# Substitutions in a nanobody against a universal stress protein

The surface this nanobody covers, on a universal stress protein from Gammaproteobacteria, is mostly helical, with a short stretch of strand and some loop residues alongside. It mixes acidic glutamates with aliphatic and aromatic side chains. All structures and binding outcomes here are computed predictions, and none comes from an assay.

Target sequence: MSESDDLPPLLLCLDLEAGSRELACEAARYAARCHMPVRVVHVLQSPLDRRDRAGRLERLQALCHKLLPEVPETHIHLEEGVPEECIVAVAEHYSTGPILLGRRRRQTVERIYVGSTTSAVISLAQRPVLVIPLPVDHP

Starting binder: DVQLQASGGGSVQAGGSLRLSCVASQNIFTLYLMGWYRQVPGSQRERVALIIGRLIKYAGSVEGRFTISRDNAKNSIYLQMNNLKPEDSAVYYCRAYKGRSYWGQGTQVTVSS

Predicted starting complex, target first:
């Protein structure tokens, strides 16, 4: 990756659940096509998640090493707090380009669905938000 | 750690004004997010006004009446609350964020009808 020619990075938001590998692959493909660097963010929401910070960091780094090998460790962010606030704060602080999020569906997709992290990020952010539909969650 | 001290709460008649202040123990220009939240007993804490980098966001219920501002030299943020309504009565909390959240002590705002 040439720093002199880089566009603002794509901000990839991973929750490390089912579909995260697919989302990382889409981010890699999009970033390569657009010649964008990538920054990655994962948010530790609960006290239990925060207690396992080292384990979560290892999982995040392993996924990035495999699927996003050009992303330096300084561009992999592990945050604690409310997901939409953390995501938008990282986006603003690093002046990123578009925010990339995944949306999972269970076995049935409601015609009207509101109140996800995705909706909250769209409400707070003043930059493009890319939402990738991911495979249906497994029970 | 970031320590936050909020002040400026009080009682006021509907239509009145109050100004809340929040002083941080370190330079606020290094923080990713600062803002004001409020909570009424029995309800979830609600976002009121946020500064996220250059971005300023307000809850719809306060937009046009409340103004958040920042003074980096004094390590402070402020919430100017005009045209106050009884439904604005709550405990107001200051928050800072960088990697994790830091909360100030609440300051009570009471608006009489």
């Amino acid at each position: 990756m040439s720093e002199s020619d880089d566009l603002p990075p794509l901000l990839l938001c991973l929750d490390l659940e089912a579909g995260s590998r697919e989302l990382a692959c889409e981010a890699a493909r999009y970033a390569a096509r657009c010649h964008m660097p990538v920054r990655v963010v994962h948010v530790l929401q609960s006290p239990l998640d925060r207690r396992d910070r080292a384990g979560r960091l290892e999982r995040l780094q392993a996924l990035c090493h495999k699927l996003l090998p050009e992303v330096p460790e300084t561009h992999i962010h592990l945050e604690e707090g409310v997901p939409e606030e953390c995501i938008v704060a990282v986006a603003e602080h690093y002046s990123t380009g578009p925010i990339l999020l995944g949306r999972r569906r269970r076995q049935t997709v409601e015609r009207i669905y509101v109140g996800s992290t995705t909706s909250a990020v769209i409400s707070l952010a003043q930059r493009p938000v890319l939402v990738i539909p991911l495979p249906v969650d497994h029970p | 750690d970031v320590q936050l001290q909020a002040s400026g709460g009080g009682s006021v008649q509907a239509g009145g004004s109050l100004r809340l202040s929040c002083v941080a123990s370190q330079n606020i220009f290094t923080l990713y997010l600062m803002g004001w939240y409020r909570q009424v007993p029995g309800s979830q804490r609600e976002r009121v006004a946020l500064i996220i980098g250059r971005l300023i966001k307000y809850a719809g219920s306060v937009e046009g009446r409340f103004t958040i501002s920042r003074d980096n030299a004094k390590n402070s943020i402020y919430l100017q609350m005009n045209n106050l309504k009884p439904e604005d009565s709550a405990v107001y909390y200051c928050r800072a964020y960088k990697g994790r959240s830091y909360w100030g002590q609440g300051t009570q705002v009471t608006v009489s009808s």

Residues are numbered sequentially along each chain, without an antibody numbering scheme. Each trial alters the parent sequence, meaning the best binder so far.

## Trial 1

Problem: Would changing Leu55 to Thr hurt the binder's grip on the target?

Solution: Yes, it is predicted to weaken binding, so the parent sequence stays. In CDR2, Leu55 rests against target Glu92 and Gln126. Threonine is shorter and more polar, and may cover them less well, but the variant cannot be placed reliably enough to tell.

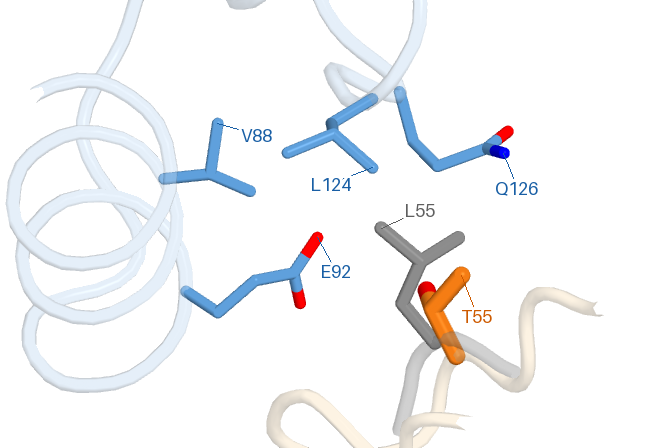
Leu55 to Thr near target Val88, Glu92, Leu124 and Gln126, with the old side chain gray, the new one orange and target residues blue. Throughout, dashed lines are the polar contacts of just the one model drawn; only those that persist from model to model count as bonds in the text.

## Trial 2

Problem: Does pairing Ile52 to Pro with Leu55 to Tyr tend to improve or spoil binding?

Solution: It badly spoils predicted binding and is discarded. Ile52, also in CDR2, lies against target Val88, Ala89 and Glu92. The variant has no dependable modelled position. Proline may distort the loop or tyrosine may crowd the site, but their effects cannot be separated.

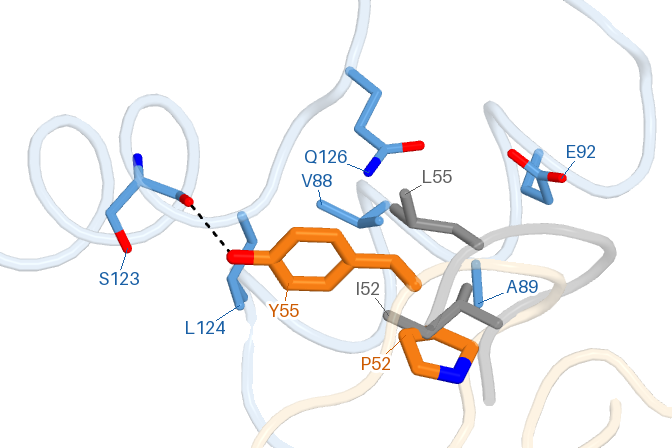
Ile52 to Pro and Leu55 to Tyr, with target Val88, Ala89, Glu92 and Gln126.

## Trial 3

Problem: Gain, loss or no change from Tyr32 to Trp?

Solution: Essentially no change in predicted binding, and the parent sequence stays. In CDR1, Tyr32 touches target Ala89 and His93, and the larger tryptophan also reaches Val90 and Tyr94. Meanwhile binder Ile52 loses touch with target Glu92, which may offset the added packing.

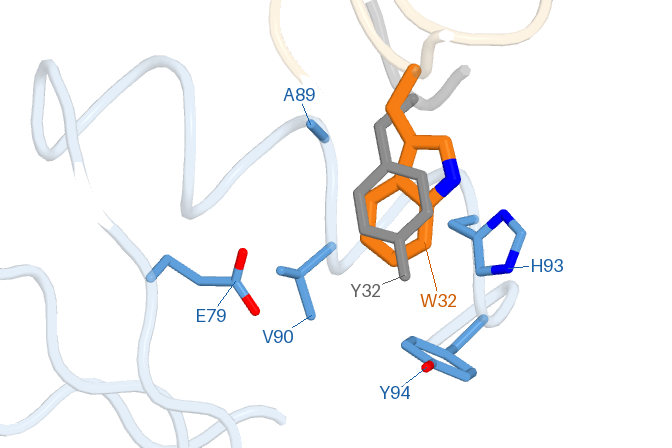
Tyr32 to Trp beside target Ala89, Val90, His93 and Tyr94.

## Trial 4

Problem: Explain whether Phe29 to Leu with Leu55 to Ile gains or loses affinity compared with the parent sequence.

Solution: It gains predicted affinity, and both substitutions are carried forward. Position 29, in CDR1, makes no consistent target contact with either side chain, and Ile55 meets target Glu92 and Gln126 as leucine does.

The differences lie elsewhere. Binder Ile52 reaches target Leu124, and hydrogen bonds form from the binder's Arg54 backbone to target Glu92 and from binder Tyr97 to the target's Glu80 backbone. Binder Tyr97 and Arg100 stop packing against target Ala89 and Glu80, respectively. The loops may settle more favorably, but neither substitution can take the credit alone.

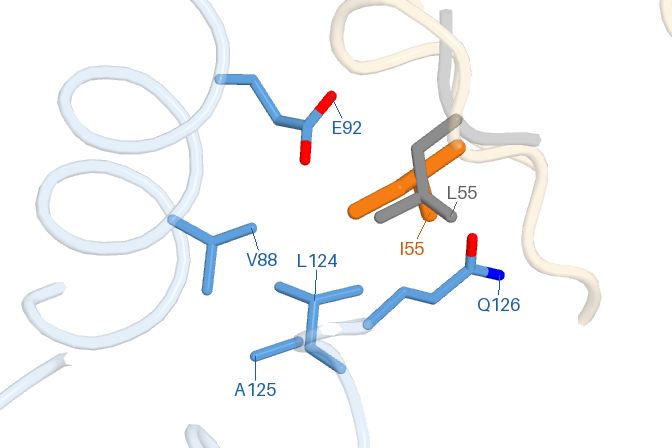
Leu55 to Ile among target Val88, Glu92, Leu124 and Gln126.

## Trial 5

Problem: Would Tyr32 to Arg loosen the binder's hold?

Solution: Yes, modelled binding weakens, and tyrosine stays. In the current parent sequence, Tyr32 touches target Glu79 and His93 and hydrogen-bonds to Tyr94. Arginine keeps the His93 contact and forms a salt bridge with Glu79, but loses the bond to Tyr94. The contacts gained in trial 4 also disappear, while binder Tyr97 returns to target Ala89. A charge pair seems a poor exchange for a ring here.

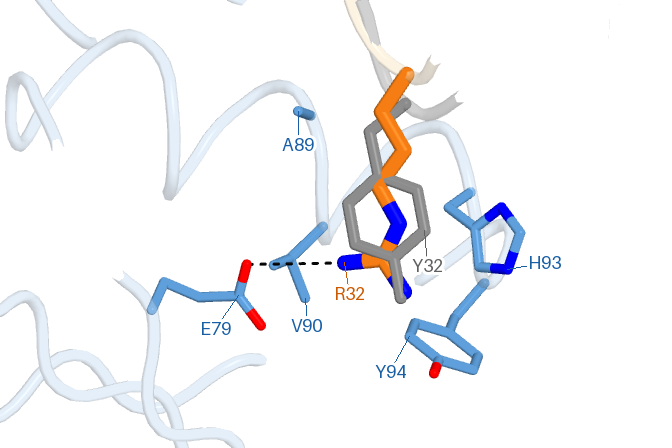
Tyr32 to Arg with target Glu79, His93 and Tyr94.

## Trial 6

Problem: Please say whether Tyr32 to Ile tends to improve or spoil binding.

Solution: It tends to spoil predicted binding and is not kept. Isoleucine touches target Ala89 and His93 but gives up the Glu79 contact and the hydrogen bond to Tyr94. Hydrophobicity alone is apparently not enough at this position.

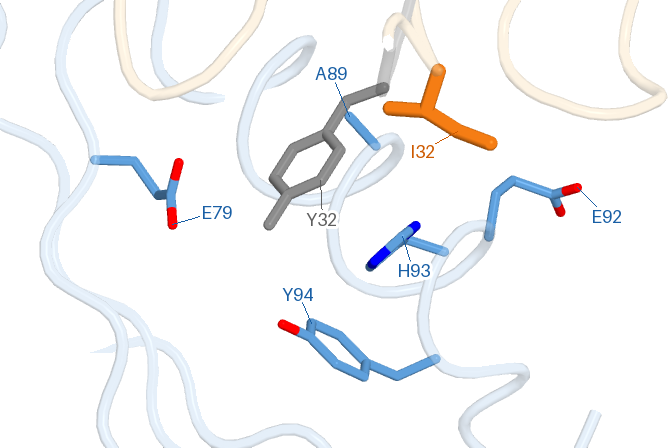
Tyr32 to Ile with target Glu79, Ala89, His93 and Tyr94.

## Trial 7

Problem: Gain, loss or no change from Tyr32 to Trp in the current parent sequence?

Solution: A predicted gain, and Trp32 is carried forward. Its broad ring system covers target Ala89, Val90, His93 and Tyr94, and it hydrogen-bonds to His93 in place of Tyr94. The contacts elsewhere shift just as in trial 5, which suggests that the side chain itself makes the difference.

The same substitution is neutral in trial 3, where the binder lacks Leu29 and Ile55 and the bond to target His93 is absent. A substitution's value can depend on the surrounding sequence.

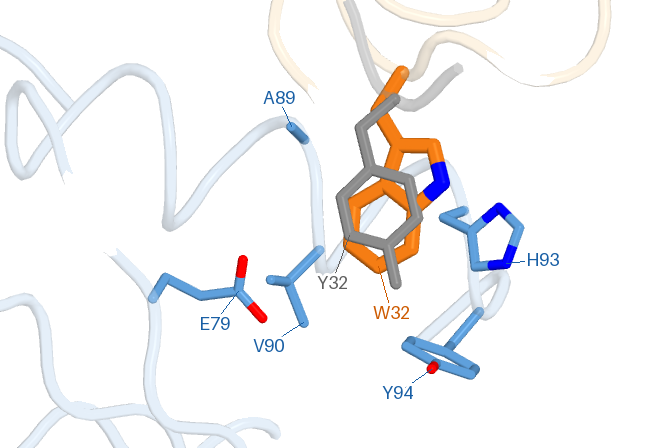
Tyr32 to Trp with target Glu79, Ala89, Val90, His93 and Tyr94.

## Trial 8

Problem: Explain whether Trp32 to Leu with Ile55 to Leu gains or loses affinity.

Solution: It loses a great deal of predicted affinity, and neither substitution is kept. Leu32 touches only target His93, with no hydrogen bond, while Leu55 still meets target Glu92 and Gln126. Binder Arg54 gains a salt bridge to target Glu92 but also nears the like-charged target Arg127. Lost ring coverage is a plausible cause, though the paired change prevents a firm assignment.

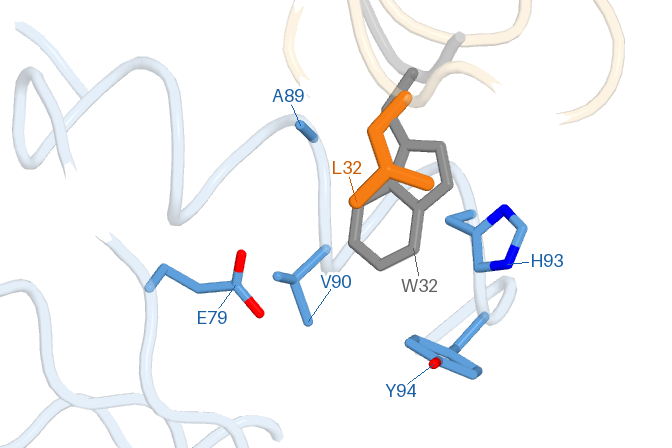
Trp32 to Leu beside target Ala89, Val90, His93 and Tyr94.

## Trial 9

Problem: Would Arg95 to Lys hurt the binder's grip?

Solution: No, it is predicted to improve it, and Lys95 joins the parent sequence. At this CDR3 position, both side chains form a salt bridge with target Glu85. Lysine's compact charged tip may fit better among the other binder residues around that glutamate, but the unchanged contacts do not explain the gain.

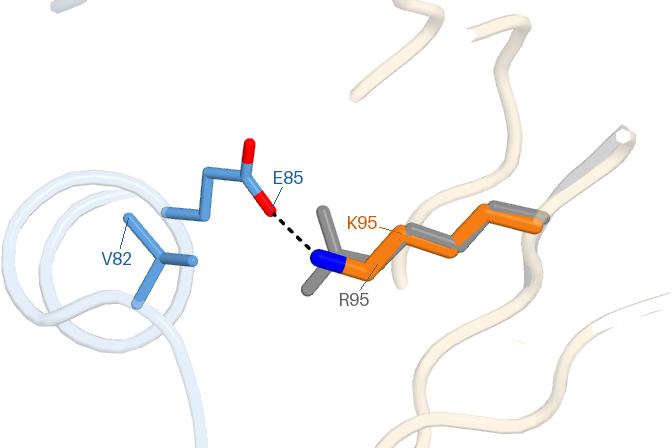
Arg95 to Lys with target Val82 and Glu85.

## Trial 10

Problem: Does Trp32 to Asn tend to improve or spoil binding?

Solution: It tends to spoil computed binding, so tryptophan stays. Asparagine keeps a hydrogen bond to target His93 but loses the packing across Ala89, Val90, His93 and Tyr94. The binder's Arg54 backbone regains its bond to target Glu92. These hydrogen bonds seem unable to replace the surface a large ring buries.

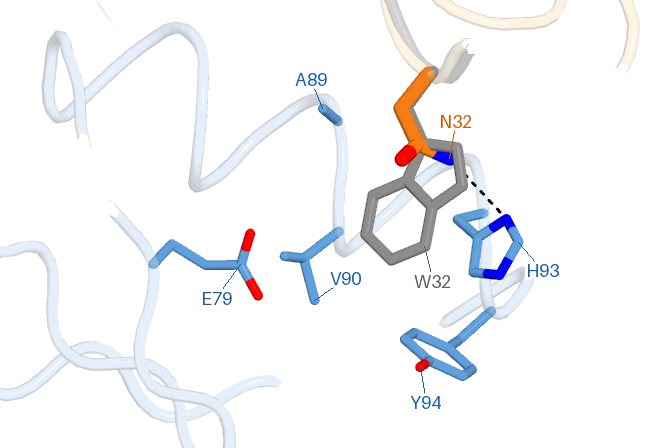
Trp32 to Asn near target Ala89, Val90, His93 and Tyr94.

## Trial 11

Problem: Gain, loss or no change from Leu33 to Val with Ile55 to Pro?

Solution: A large predicted loss, and the parent sequence stands. In CDR1, Leu33 sits against target Glu85, whereas the shorter valine only grazes Glu85 and Ala89. Pro55 retains the contacts with target Glu92 and Gln126, but nearby packing shifts. Hydrogen bonds vanish between binder Trp32 and target His93, and between binder Lys57 and the target's Ser123 backbone. Looser packing by valine, backbone strain from proline, or both may be responsible.

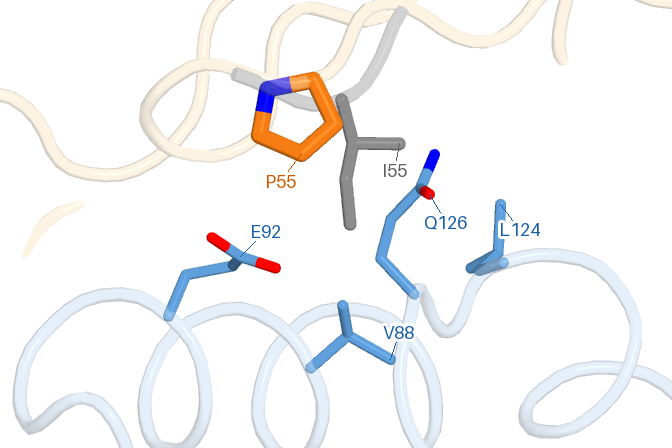
Ile55 to Pro with target Val88, Glu92, Leu124 and Gln126.

## Trial 12

Problem: Explain whether the Leu33 to Ile variant gains or loses affinity.

Solution: It loses predicted affinity, so leucine stays. Isoleucine keeps the contact with target Glu85 and adds Ala89, which binder Tyr97 no longer touches. Binder Ile52 reaches target Leu124, and binder Arg54 bonds through its backbone to target Glu92 while approaching the positive target Arg127. Branching next to the backbone may nudge the interface into a poorer fit despite the added contacts.

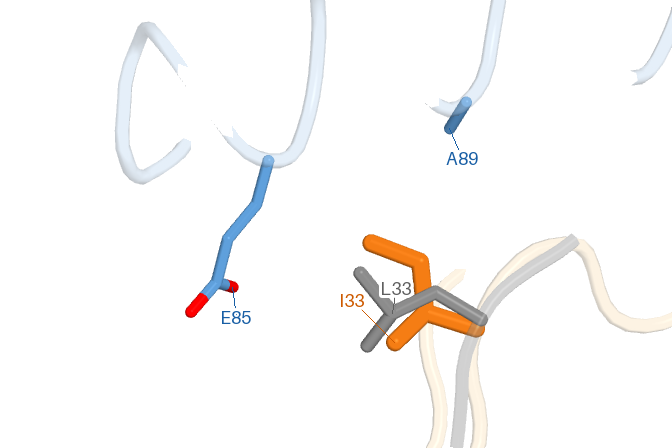
Leu33 to Ile beside target Glu85 and Ala89.

## Trial 13

Problem: Would Tyr97 to Gly weaken the binder's hold?

Solution: Yes, binding is expected to weaken, and the substitution is dropped. In CDR3, Tyr97 hydrogen-bonds to target Glu79 and lies against Cys86 and Ala89. Glycine has no side chain and makes no lasting contact. The binder's Gly99 backbone picks up a bond to target Glu79, and binder Arg100 packs against target Glu80, but these apparently cannot make up for the ring and its hydroxyl.

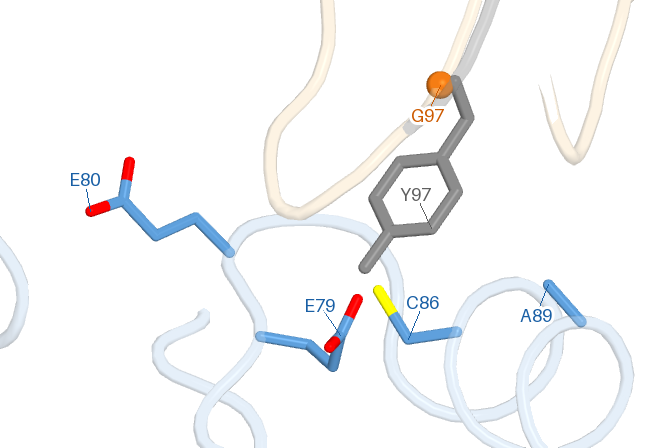
Tyr97 to Gly with target Glu79, Glu80, Cys86 and Ala89.

## Trial 14

Problem: Please say whether Trp32 to Val with Tyr97 to Met tends to improve or spoil binding.

Solution: It severely spoils predicted binding, and neither substitution is kept. Val32 reaches only target Ala89 and His93, and Met97 only target Cys86. Both positions lose their hydrogen bonds. Removing the two rings probably uncovers much of the helix face, although each one's share of the loss is unknown.

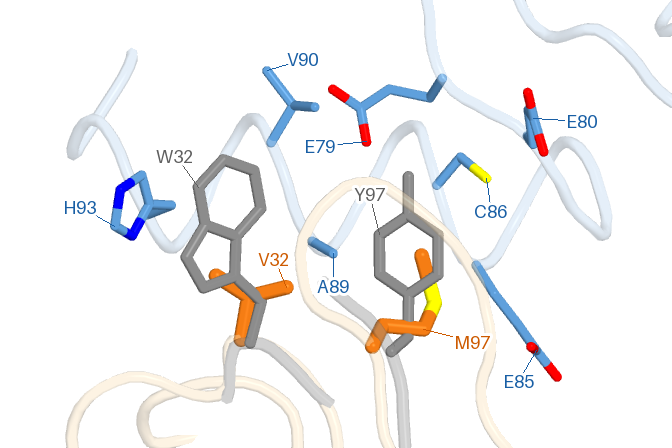
Trp32 to Val and Tyr97 to Met, with target Glu79, Cys86, Ala89, Val90 and His93.

## Trial 15

Problem: Gain, loss or no change from Leu33 to Phe with Leu50 to Arg?

Solution: A predicted loss, leaving the parent sequence in place. Both leucines rest against target Glu85. Arg50, in CDR2, forms a salt bridge with it instead, while Phe33 touches both it and target Ala89. Binder Tyr97 loses target Ala89, binder Ile52 trades target Glu92 for Leu124, and binder Arg54 gains a salt bridge and backbone bond to target Glu92. The bulkier pair may crowd the site, but neither substitution is tested alone.

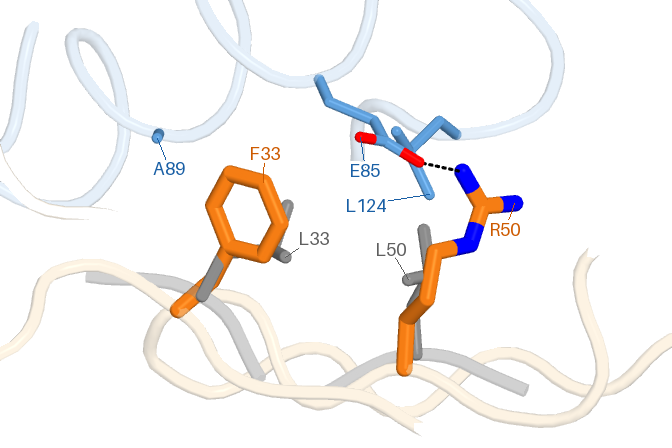
Leu33 to Phe and Leu50 to Arg, with target Glu85, Ala89 and Leu124.

## What this target wants from a binder

The best design comes from trial 9 and is predicted to bind far better than the start. It carries Phe29 to Leu, Tyr32 to Trp, Leu55 to Ile and Arg95 to Lys.

Final binder: DVQLQASGGGSVQAGGSLRLSCVASQNILTLWLMGWYRQVPGSQRERVALIIGRIIKYAGSVEGRFTISRDNAKNSIYLQMNNLKPEDSAVYYCKAYKGRSYWGQGTQVTVSS

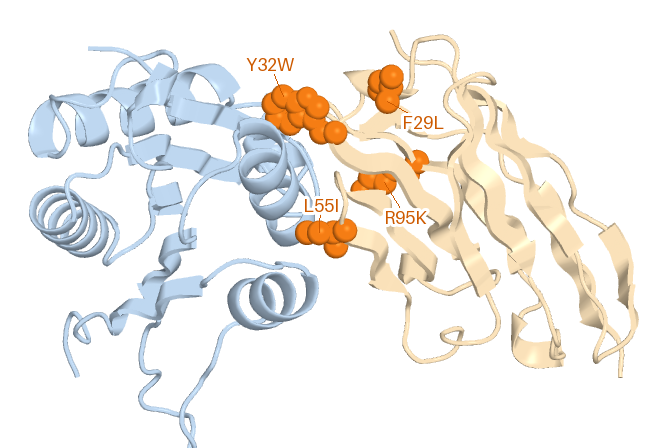
The whole final complex, with the target pale blue, the binder pale orange and side chains that differ from the start as orange spheres.

The predictions favor large aromatic side chains that both pack and hydrogen-bond: Trp32 over the target's Ala89, Val90, His93 and Tyr94, and Tyr97 against its Glu79, Cys86 and Ala89. They also favor aliphatic packing from binder Leu33, Ile52 and Ile55. The benefit of Ile55 is seen together with Leu29, and that of Trp32 only once both are present.

Target Glu85 is the polar hub of the modelled interface. Binder Arg47 and Lys95 form salt bridges with it, Tyr37 supplies a hydrogen bond, and Leu33 and Leu50 flank it, with lysine preferred to arginine at 95. Binder Lys57 and Gly99 bond to the target backbone, though like Tyr37 and Arg47 they are never varied.

The predictions disfavor nonaromatic residues at binder positions 32 and 97, isoleucine at 33 and threonine at 55. Prolines in CDR2 and extra bulk at 33 and 50 also fare poorly, but appear only in paired substitutions. Acidic as this surface is, neither design that introduces an arginine to form a new salt bridge improves predicted binding.